# Mutating a nanobody against a Rhodobacterales beta-lactamase hydrolase-like protein

The target was a beta-lactamase hydrolase-like protein phosphatase-like domain-containing protein from Rhodobacterales.

Target sequence (possibly one domain of the protein): MDIRYLTPDFAVSPQIDPAQMPALREAGFTDILCNRPDDEVDADLSFAAMGRAAEAEGLRLHANPIVNGAMTEDNIAAQRRVADAGTKVLAYCRSGTRSTVAWALAMAGTMPTDAIVTAAAQSGYDIRPLAAQIDQRAPG

Starting nanobody (both chains numbered sequentially): QVQLVESGGALVQPGGSLRLSCAASGFTSKLIEMRWYRQAPGKEREWVAGMDYAWGVTSYEDSVKGRFTISRDDARNTVYLQMNSLKPEDTAVYYCNVFSRRDYWGQGTQVTVSS

Co-folded model of the target and the binder:
């Protein structure tokens, strides 16, 4: 299980297995954010299947499917709402990249751009190519 | 026909460097993500590094972070893995994986780090 903390309360991961939900609960997560569209996965990793596994452990599963290369403003807003809920969240997609990018764009202006980039880098995601976009989203 | 061809694997001394290449051809759908994996003898294949084609975001497994760098050459449709400060534990067959509607795999290239 490959959990990568962007903050103490928001982590990202590559695709998770339904069998890992107990370990996620034991790690203190209460909310799981699925950034992976169903058309990328087999039925046993579908949002519905992941939702049944999460519910069995008392975890809440949220949908925010992000299509590769087609991230929308609604995606960023949804990532922000889950990140701002004050709970311990694990977001996942295929590699964790979309989950990290959506978080970075969602946090624009709430903290310095270099702090966002540093948090991602500490978790193994080099998002320096996004720095200008993060700056542009930060209100002046 | 879709092909991924890795090259650049060699025998190198500890502390040395290598650059692996993954040349992609025959794709008719958009390339989404590229990853490097490796498999040491008697071990499971493990993820090493990845790159997203849309944003150019790269990611690295902890044991290679700071030593390995993934990059691409759009004109040649090729992705590279620059491997510096090589250690004996980096010895493995290195595989290129590209996702484009589904996963595609190369044949692998052998890296051996030994005195």
């Amino acid at each position: 299980m490959d959990i990568r903390y962007l903050t103490p309360d928001f982590a990202v991961s590559p695709q998770i297995d339904p069998a890992q939900m107990p370990a996620l609960r034991e790690a203190g997560f209460t909310d799981i954010l699925c950034n992976r569209p169903d058309d990328e996965v087999d039925a046993d990793l579908s949002f519905a299947a992941m939702g049944r596994a999460a519910e069995a452990e008392g975890l809440r599963l949220h949908a925010n499917p992000i299509v590769n290369g087609a991230m929308t403003e609604d995606n960023i807003a949804a990532q922000r709402r889950v990140a701002d809920a004050g709970t311990k969240v694990l977001a996942y997609c295929r590699s964790g990249t979309r989950s990290t990018v959506a978080w970075a764009l969602a946090m624009a202006g709430t903290m310095p751009t270099d702090a966002i980039v540093t948090a991602a880098a500490q978790s193994g995601y080099d998002i320096r190519p996004l720095a200008a976009q993060i700056d542009q989203r930060a209100p002046g | 026909q879709v092909q991924l061809v890795e090259s650049g694997g060699a025998l190198v001394q500890p502390g040395g460097s290598l650059r692996l290449s993954c040349a992609a051809s025959g794709f008719t759908s958009k390339l989404i993500e590229m990853r490097w994996y490796r498999q040491a003898p008697g071990k499971e294949r493990e993820w090493v590094a990845g790159m997203d084609y849309a944003w150019g975001v790269t990611s690295y497994e902890d044991s290679v972070k700071g030593r390995f760098t993934i990059s691409r050459d759009d004109a040649r449709n090729t992705v590279y893995l620059q491997m510096n400060s090589l250690k004996p534990e980096d010895t493995a067959v290195y595989y290129c994986n590209v996702f484009s509607r589904r996963d595609y795999w190369g044949q692998g290239t052998q890296v051996t780090v030994s005195s």

All structures and binding changes here were predicted by computation, and none was confirmed by measurement.

## Step 1: Phenylalanine 99 to tyrosine

With phenylalanine 99 changed to tyrosine in CDR3, the nanobody's predicted grip on the target was tighter than before. The starting design had no reliable binding pose, whereas the variant placed Tyr99 against the target's Arg94. Tyrosine keeps the aromatic ring and adds a hydroxyl, which may suit a charged neighbor, though there were no earlier contacts to compare. This variant became the template for further mutations.

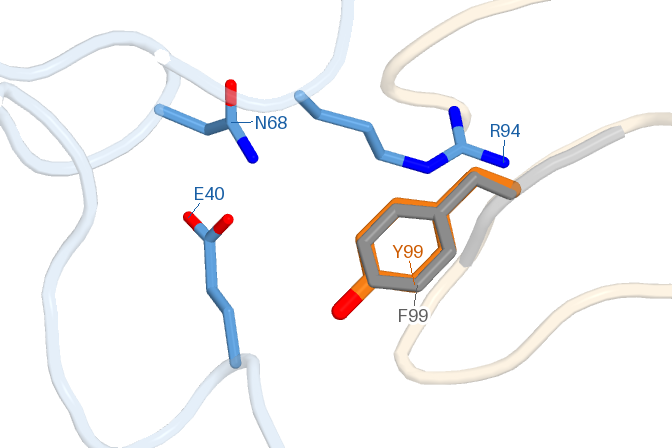
Phenylalanine 99 to tyrosine near target Glu40, Asn68 and Arg94, with the old side chain gray, the new one orange and target residues blue. In every panel, a dashed line is a polar contact in that particular model; a bond that most other predictions lack is treated as absent in the text.

## Step 2: Isoleucine 32 to tyrosine

Introduced into the template, isoleucine 32 to tyrosine produced a predicted loss in binding. The CDR1 isoleucine had rested against the target's Asn68, and with tyrosine the complex could no longer be modelled with confidence. This template may have had trouble accommodating the larger ring. Ile32 stayed.

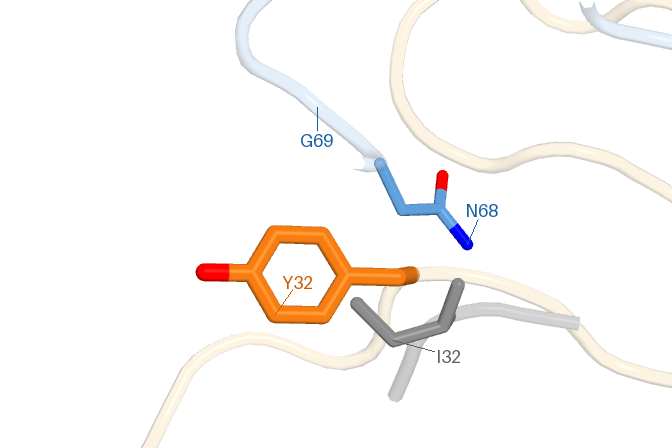
Isoleucine 32 to tyrosine, with target Asn68 and Gly69.

## Step 3: Serine 100 to alanine

Predicted binding under serine 100 to alanine was essentially preserved. Neither side chain at this CDR3 position kept up a contact with the target, so removing the hydroxyl apparently cost little. The template was unchanged.

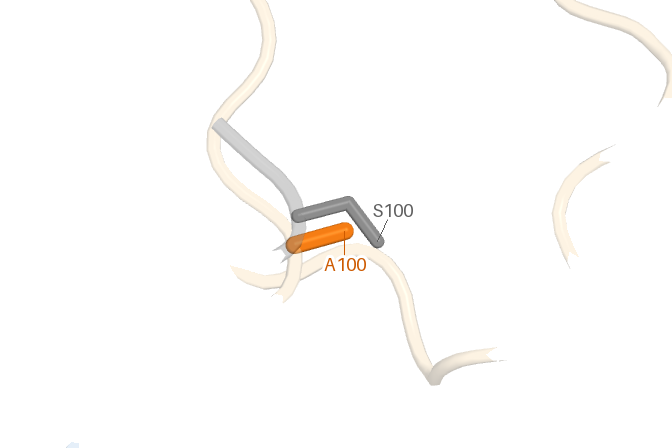
Serine 100 to alanine, with no target residue near enough to draw.

## Step 4: Serine 59 to tyrosine

Serine 59 to tyrosine in CDR2 left computed binding flat against the template. Serine had touched the target's Tyr125, and the longer tyrosine reached target Ser95 as well. Meanwhile, the binder's Arg35 stopped packing against target Arg94, which may have offset the added contact. The mutation was not adopted here.

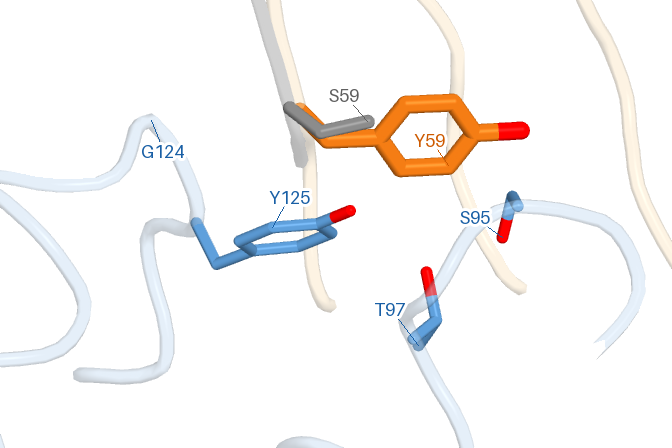
Serine 59 to tyrosine, with target Ser95, Thr97, Gly124 and Tyr125.

## Step 5: Lysine 30 to serine

The lysine 30 to serine variant had a far looser predicted grip. No dependable pose remained, even though this CDR1 lysine had made no lasting contact with the target. The contacts did not explain the drop, and Lys30 was retained.

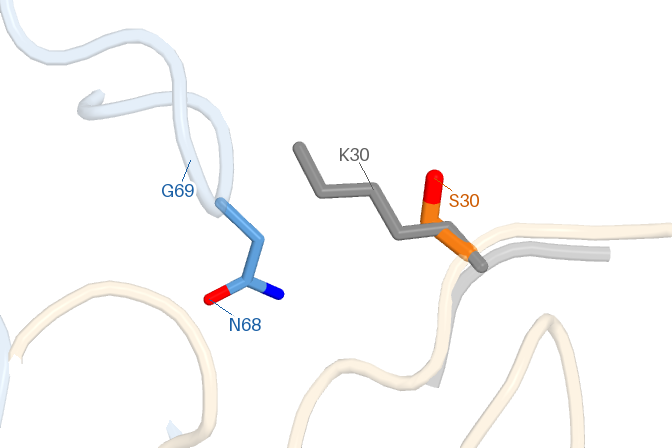
Lysine 30 to serine, with target Asn68 and Gly69.

## Step 6: Arginine 35 to lysine

Changing arginine 35 to lysine in CDR1 produced no net change in predicted binding. The arginine had leaned on the target's Arg94 and hydrogen-bonded to its backbone, at the price of bringing like charges together. Lysine gave up the packing and the bond but kept the unfavorable charge pairing. Those lost contacts therefore seemed to be worth little, and the template stayed as it was.

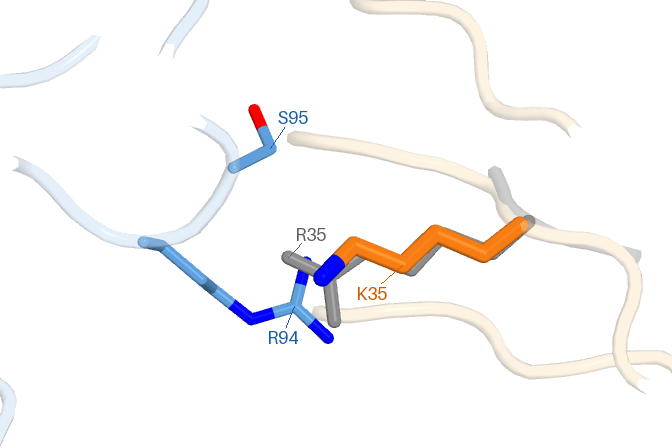
Arginine 35 to lysine, with target Arg94 and Ser95.

## Step 7: Valine 57 to proline

Modelled binding under valine 57 to proline was severely impaired. The CDR2 valine had nestled against the target's Thr97 and Ile127, while the variant found no convincing pose. Proline restricts the backbone and lacks valine's branched shape, so it probably spoiled the fit to this largely nonpolar patch. Val57 stayed.

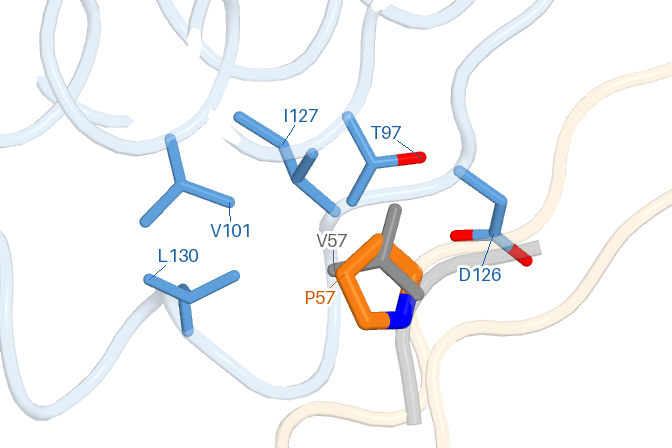
Valine 57 to proline, overlaid on the earlier design's pose, with target Thr97, Val101, Asp126, Ile127 and Leu130.

## Step 8: Glutamate 33 to arginine

Glutamate 33 to arginine sent predicted binding far below the template's. This CDR1 glutamate had formed a salt bridge with the target's Arg94 and a hydrogen bond with target Ser95. With arginine, the pose became uncertain. Reversing the charge likely turned attraction to Arg94 into repulsion, and the mutation was discarded.

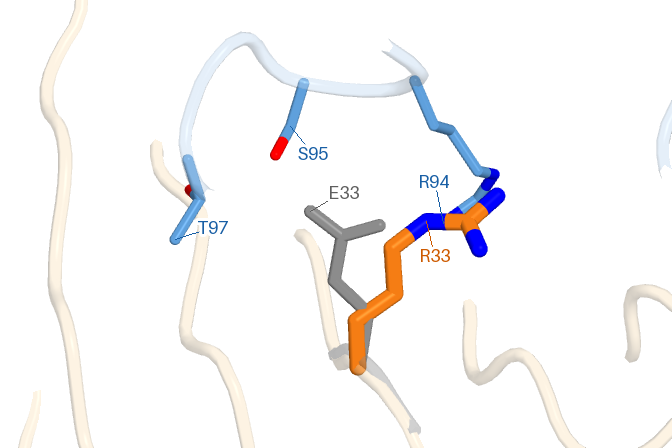
Glutamate 33 to arginine, overlaid on the earlier design's pose, with target Arg94, Ser95 and Thr97.

## Step 9: Arginine 35 to glutamate

The arginine 35 to glutamate variant was predicted to hold the target far more tightly. Arginine's packing, backbone hydrogen bond and like-charge pairing with target Arg94 gave way to a salt bridge with that same residue. Since lysine had changed little here, the sign of the charge was probably what mattered.

Elsewhere, binder Val57 gained contact with target Tyr125 and binder Tyr99 with target Glu40, while the backbone of binder Tyr60 lost a hydrogen bond to target Arg4. This variant became the template.

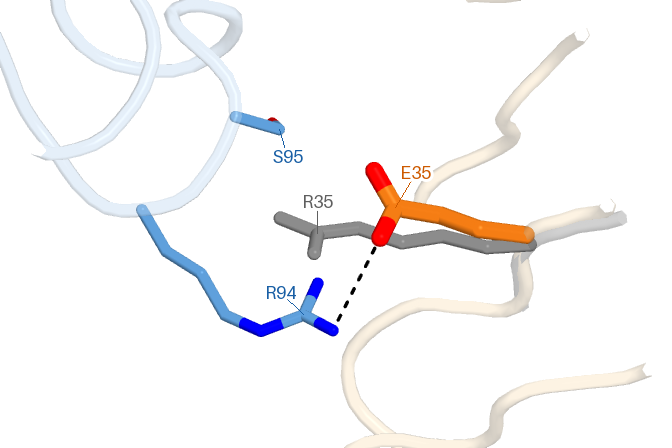
Arginine 35 to glutamate, with target Arg94 and Ser95.

## Step 10: Serine 59 to histidine

In the new template, serine 59 to histidine brought no net change in computed binding. Histidine lay against the target's Tyr125, as serine had, without reaching a new partner. Binder Trp47 lost contact with target Arg4, and the backbone hydrogen bond between binder Tyr60 and target Gly124 disappeared, apparently at little overall cost. Histidine was not kept.

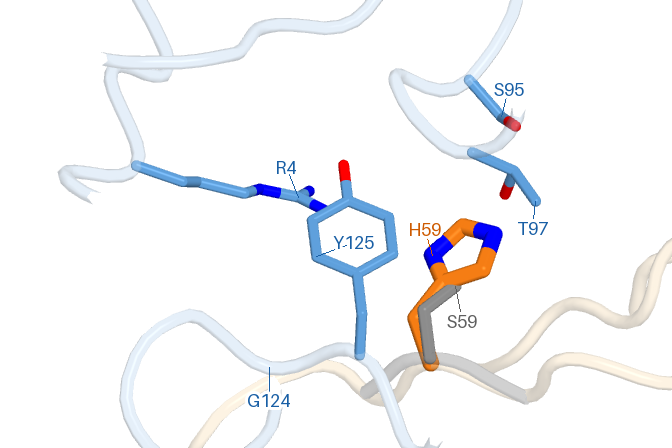
Serine 59 to histidine, with target Arg4, Ser95, Thr97, Gly124 and Tyr125.

## Step 11: Valine 57 to asparagine

Under valine 57 to asparagine, predicted binding was badly impaired. Valine had by now been touching the target's Thr97, Tyr125 and Ile127, and the variant could not be placed reliably. A polar amide is a poor match for such greasy surfaces. Together with the proline result, this suggested a need for both valine's shape and its hydrophobicity, so Val57 remained.

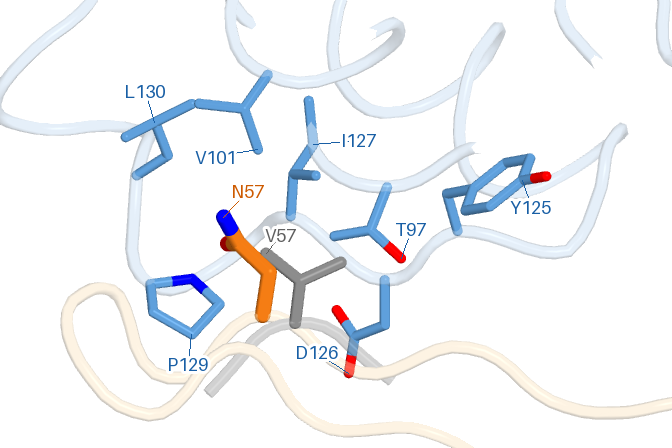
Valine 57 to asparagine, with target Thr97, Val101, Tyr125, Asp126, Ile127, Pro129 and Leu130.

## Step 12: Serine 59 to tyrosine

Serine 59 to tyrosine, tried again with Glu35 in place, put predicted binding above the template's. As in step 4, tyrosine extended serine's contact with target Tyr125 to include target Ser95. This time binder Asp52 also gained a hydrogen bond to target Asn68, and the backbone of binder Tyr60 recovered its bond to target Arg4, although binder Val57 drew away from Tyr125.

Only position 35 differed between the two attempts, so the ring's value appeared to depend on the charge beside target Arg94. Tyr59 was carried forward.

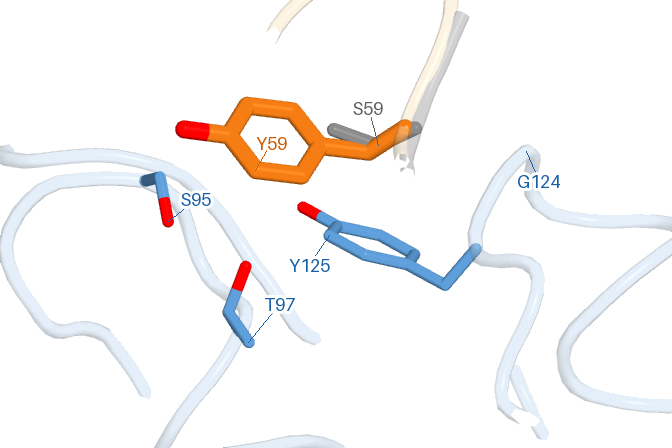
Serine 59 to tyrosine in the Glu35 template, with target Ser95, Thr97, Gly124 and Tyr125.

## Step 13: Isoleucine 32 to tyrosine

On this template, the isoleucine 32 to tyrosine variant's predicted grip was no tighter or looser than before. Tyrosine took over isoleucine's contact with target Asn68, while binder Asp52 lost its hydrogen bond to that residue and binder Tyr99 parted from target Glu40. The stronger interface may have absorbed a change that the template in step 2 could not. With nothing gained, Ile32 stayed.

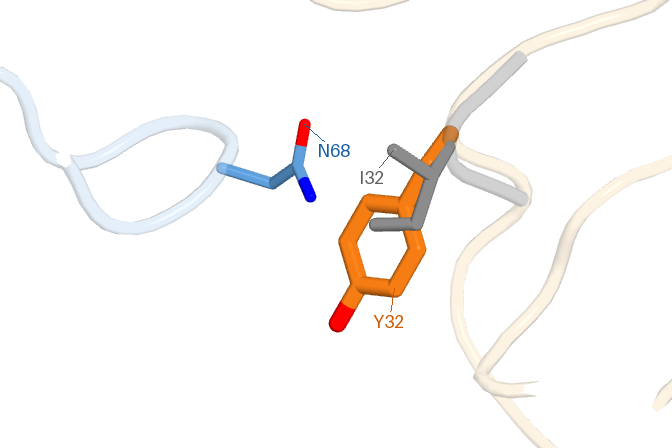
Isoleucine 32 to tyrosine, with target Asn68.

## Step 14: Alanine 54 to glycine

Alanine 54 to glycine in CDR2 produced no net shift in modelled binding. Alanine had only grazed the target's Asn68 and Gly69, and glycine made no persistent contact, while neighboring binder Trp55 picked up target Thr97. The methyl group seemed to contribute little in this template, which was left unchanged.

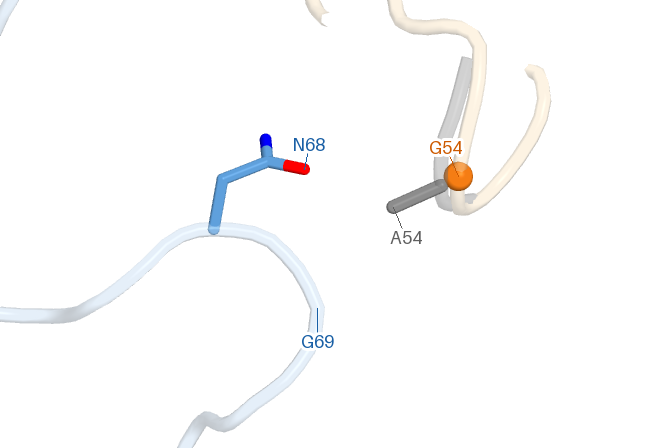
Alanine 54 to glycine, with target Asn68 and Gly69.

## Step 15: Aspartate 52 to asparagine

Predicted binding under aspartate 52 to asparagine was improved. Both side chains at this CDR2 position hydrogen-bonded to target Asn68 and sat against target Thr97, and the only addition was firmer contact between binder Ala54 and Asn68. A neutral amide may be easier to bury than a carboxylate that has no salt bridge, though the contacts alone did not settle this. Asn52 joined the template.

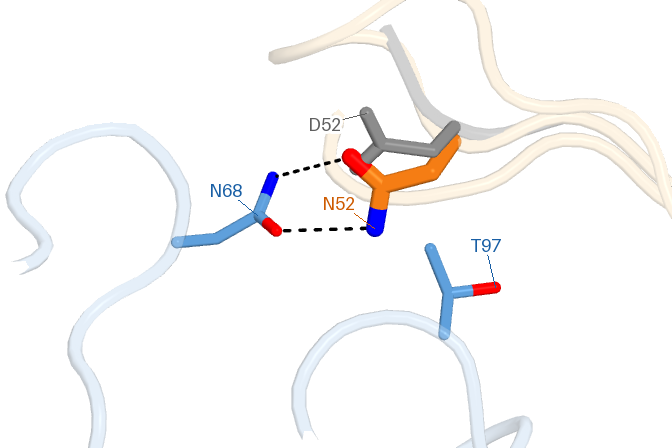
Aspartate 52 to asparagine, with target Asn68 and Thr97.

## Step 16: Tyrosine 59 to proline

Tyrosine 59 to proline drove computed binding far below the template's. The ring had lain against target Ser95 and Tyr125, and proline left no credible pose. Serine and histidine had both been tolerated here, so losing the ring was unlikely to be the whole reason. Proline probably distorted the stretch where binder Thr58 and Tyr60 bonded to the target's backbone. Tyr59 stayed.

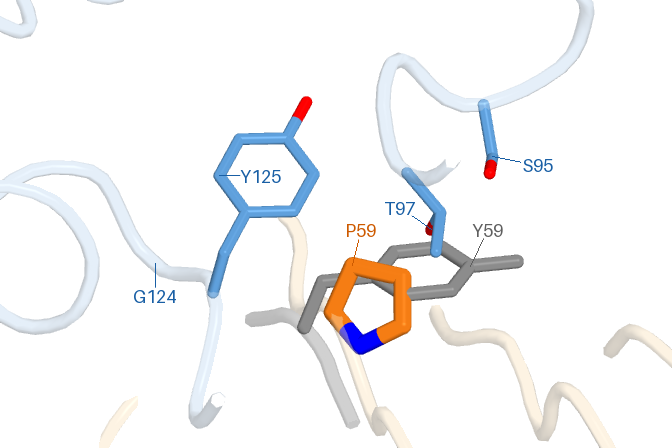
Tyrosine 59 to proline, with target Ser95, Thr97, Gly124 and Tyr125.

## The resulting design and what the target favored

The best design was the template from step 15, carrying Glu35, Asn52, Tyr59 and Tyr99. It had a confidently modelled interface and was predicted to bind far better than the starting nanobody.

Final sequence: QVQLVESGGALVQPGGSLRLSCAASGFTSKLIEMEWYRQAPGKEREWVAGMNYAWGVTYYEDSVKGRFTISRDDARNTVYLQMNSLKPEDTAVYYCNVYSRRDYWGQGTQVTVSS

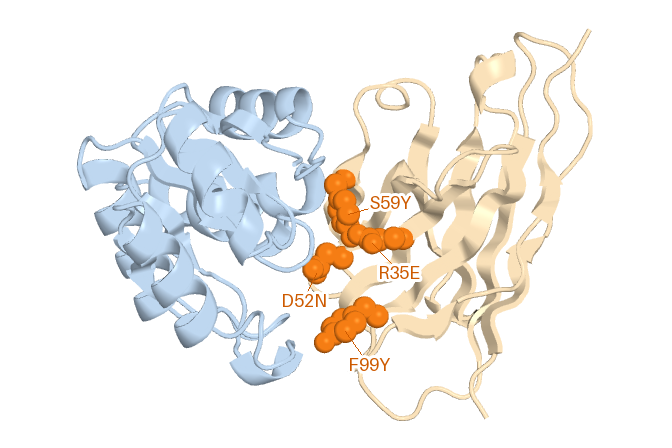
The whole final complex, with the target pale blue, the binder pale orange and side chains that differ from the start as orange spheres.

Above all, the predictions favored negative charge around the target's Arg94. Binder Glu33, Glu35 and Asp103 formed salt bridges with it, binder Asn97 hydrogen-bonded to it, and binder Tyr99 lay against it while also bonding to the backbone of target Glu40. Beside target Asn68 and Thr97, however, a neutral amide at binder position 52 did better than an acid.

The nonpolar surface suited hydrophobic side chains, with binder Val57 on target Thr97 and Ile127, and binder Trp55 on target Met71, Arg98, Val101 and Leu130. Tyrosine at binder position 59 helped once Glu35 was present. On either side of it, binder Thr58 and Tyr60 paired backbone to backbone with target Asp126 and Gly124, and binder Lys65 bonded to the backbone of target Gln122. Trp55, Thr58, Tyr60, Lys65, Asn97 and Asp103 were never mutated, so their importance was inferred from contacts alone.

The predictions argued against positive charge at binder positions 33 and 35, proline at 57 or 59, and a polar amide at 57. They also gave no reason to enlarge Ile32, and favored keeping Lys30 despite its lack of a steady contact.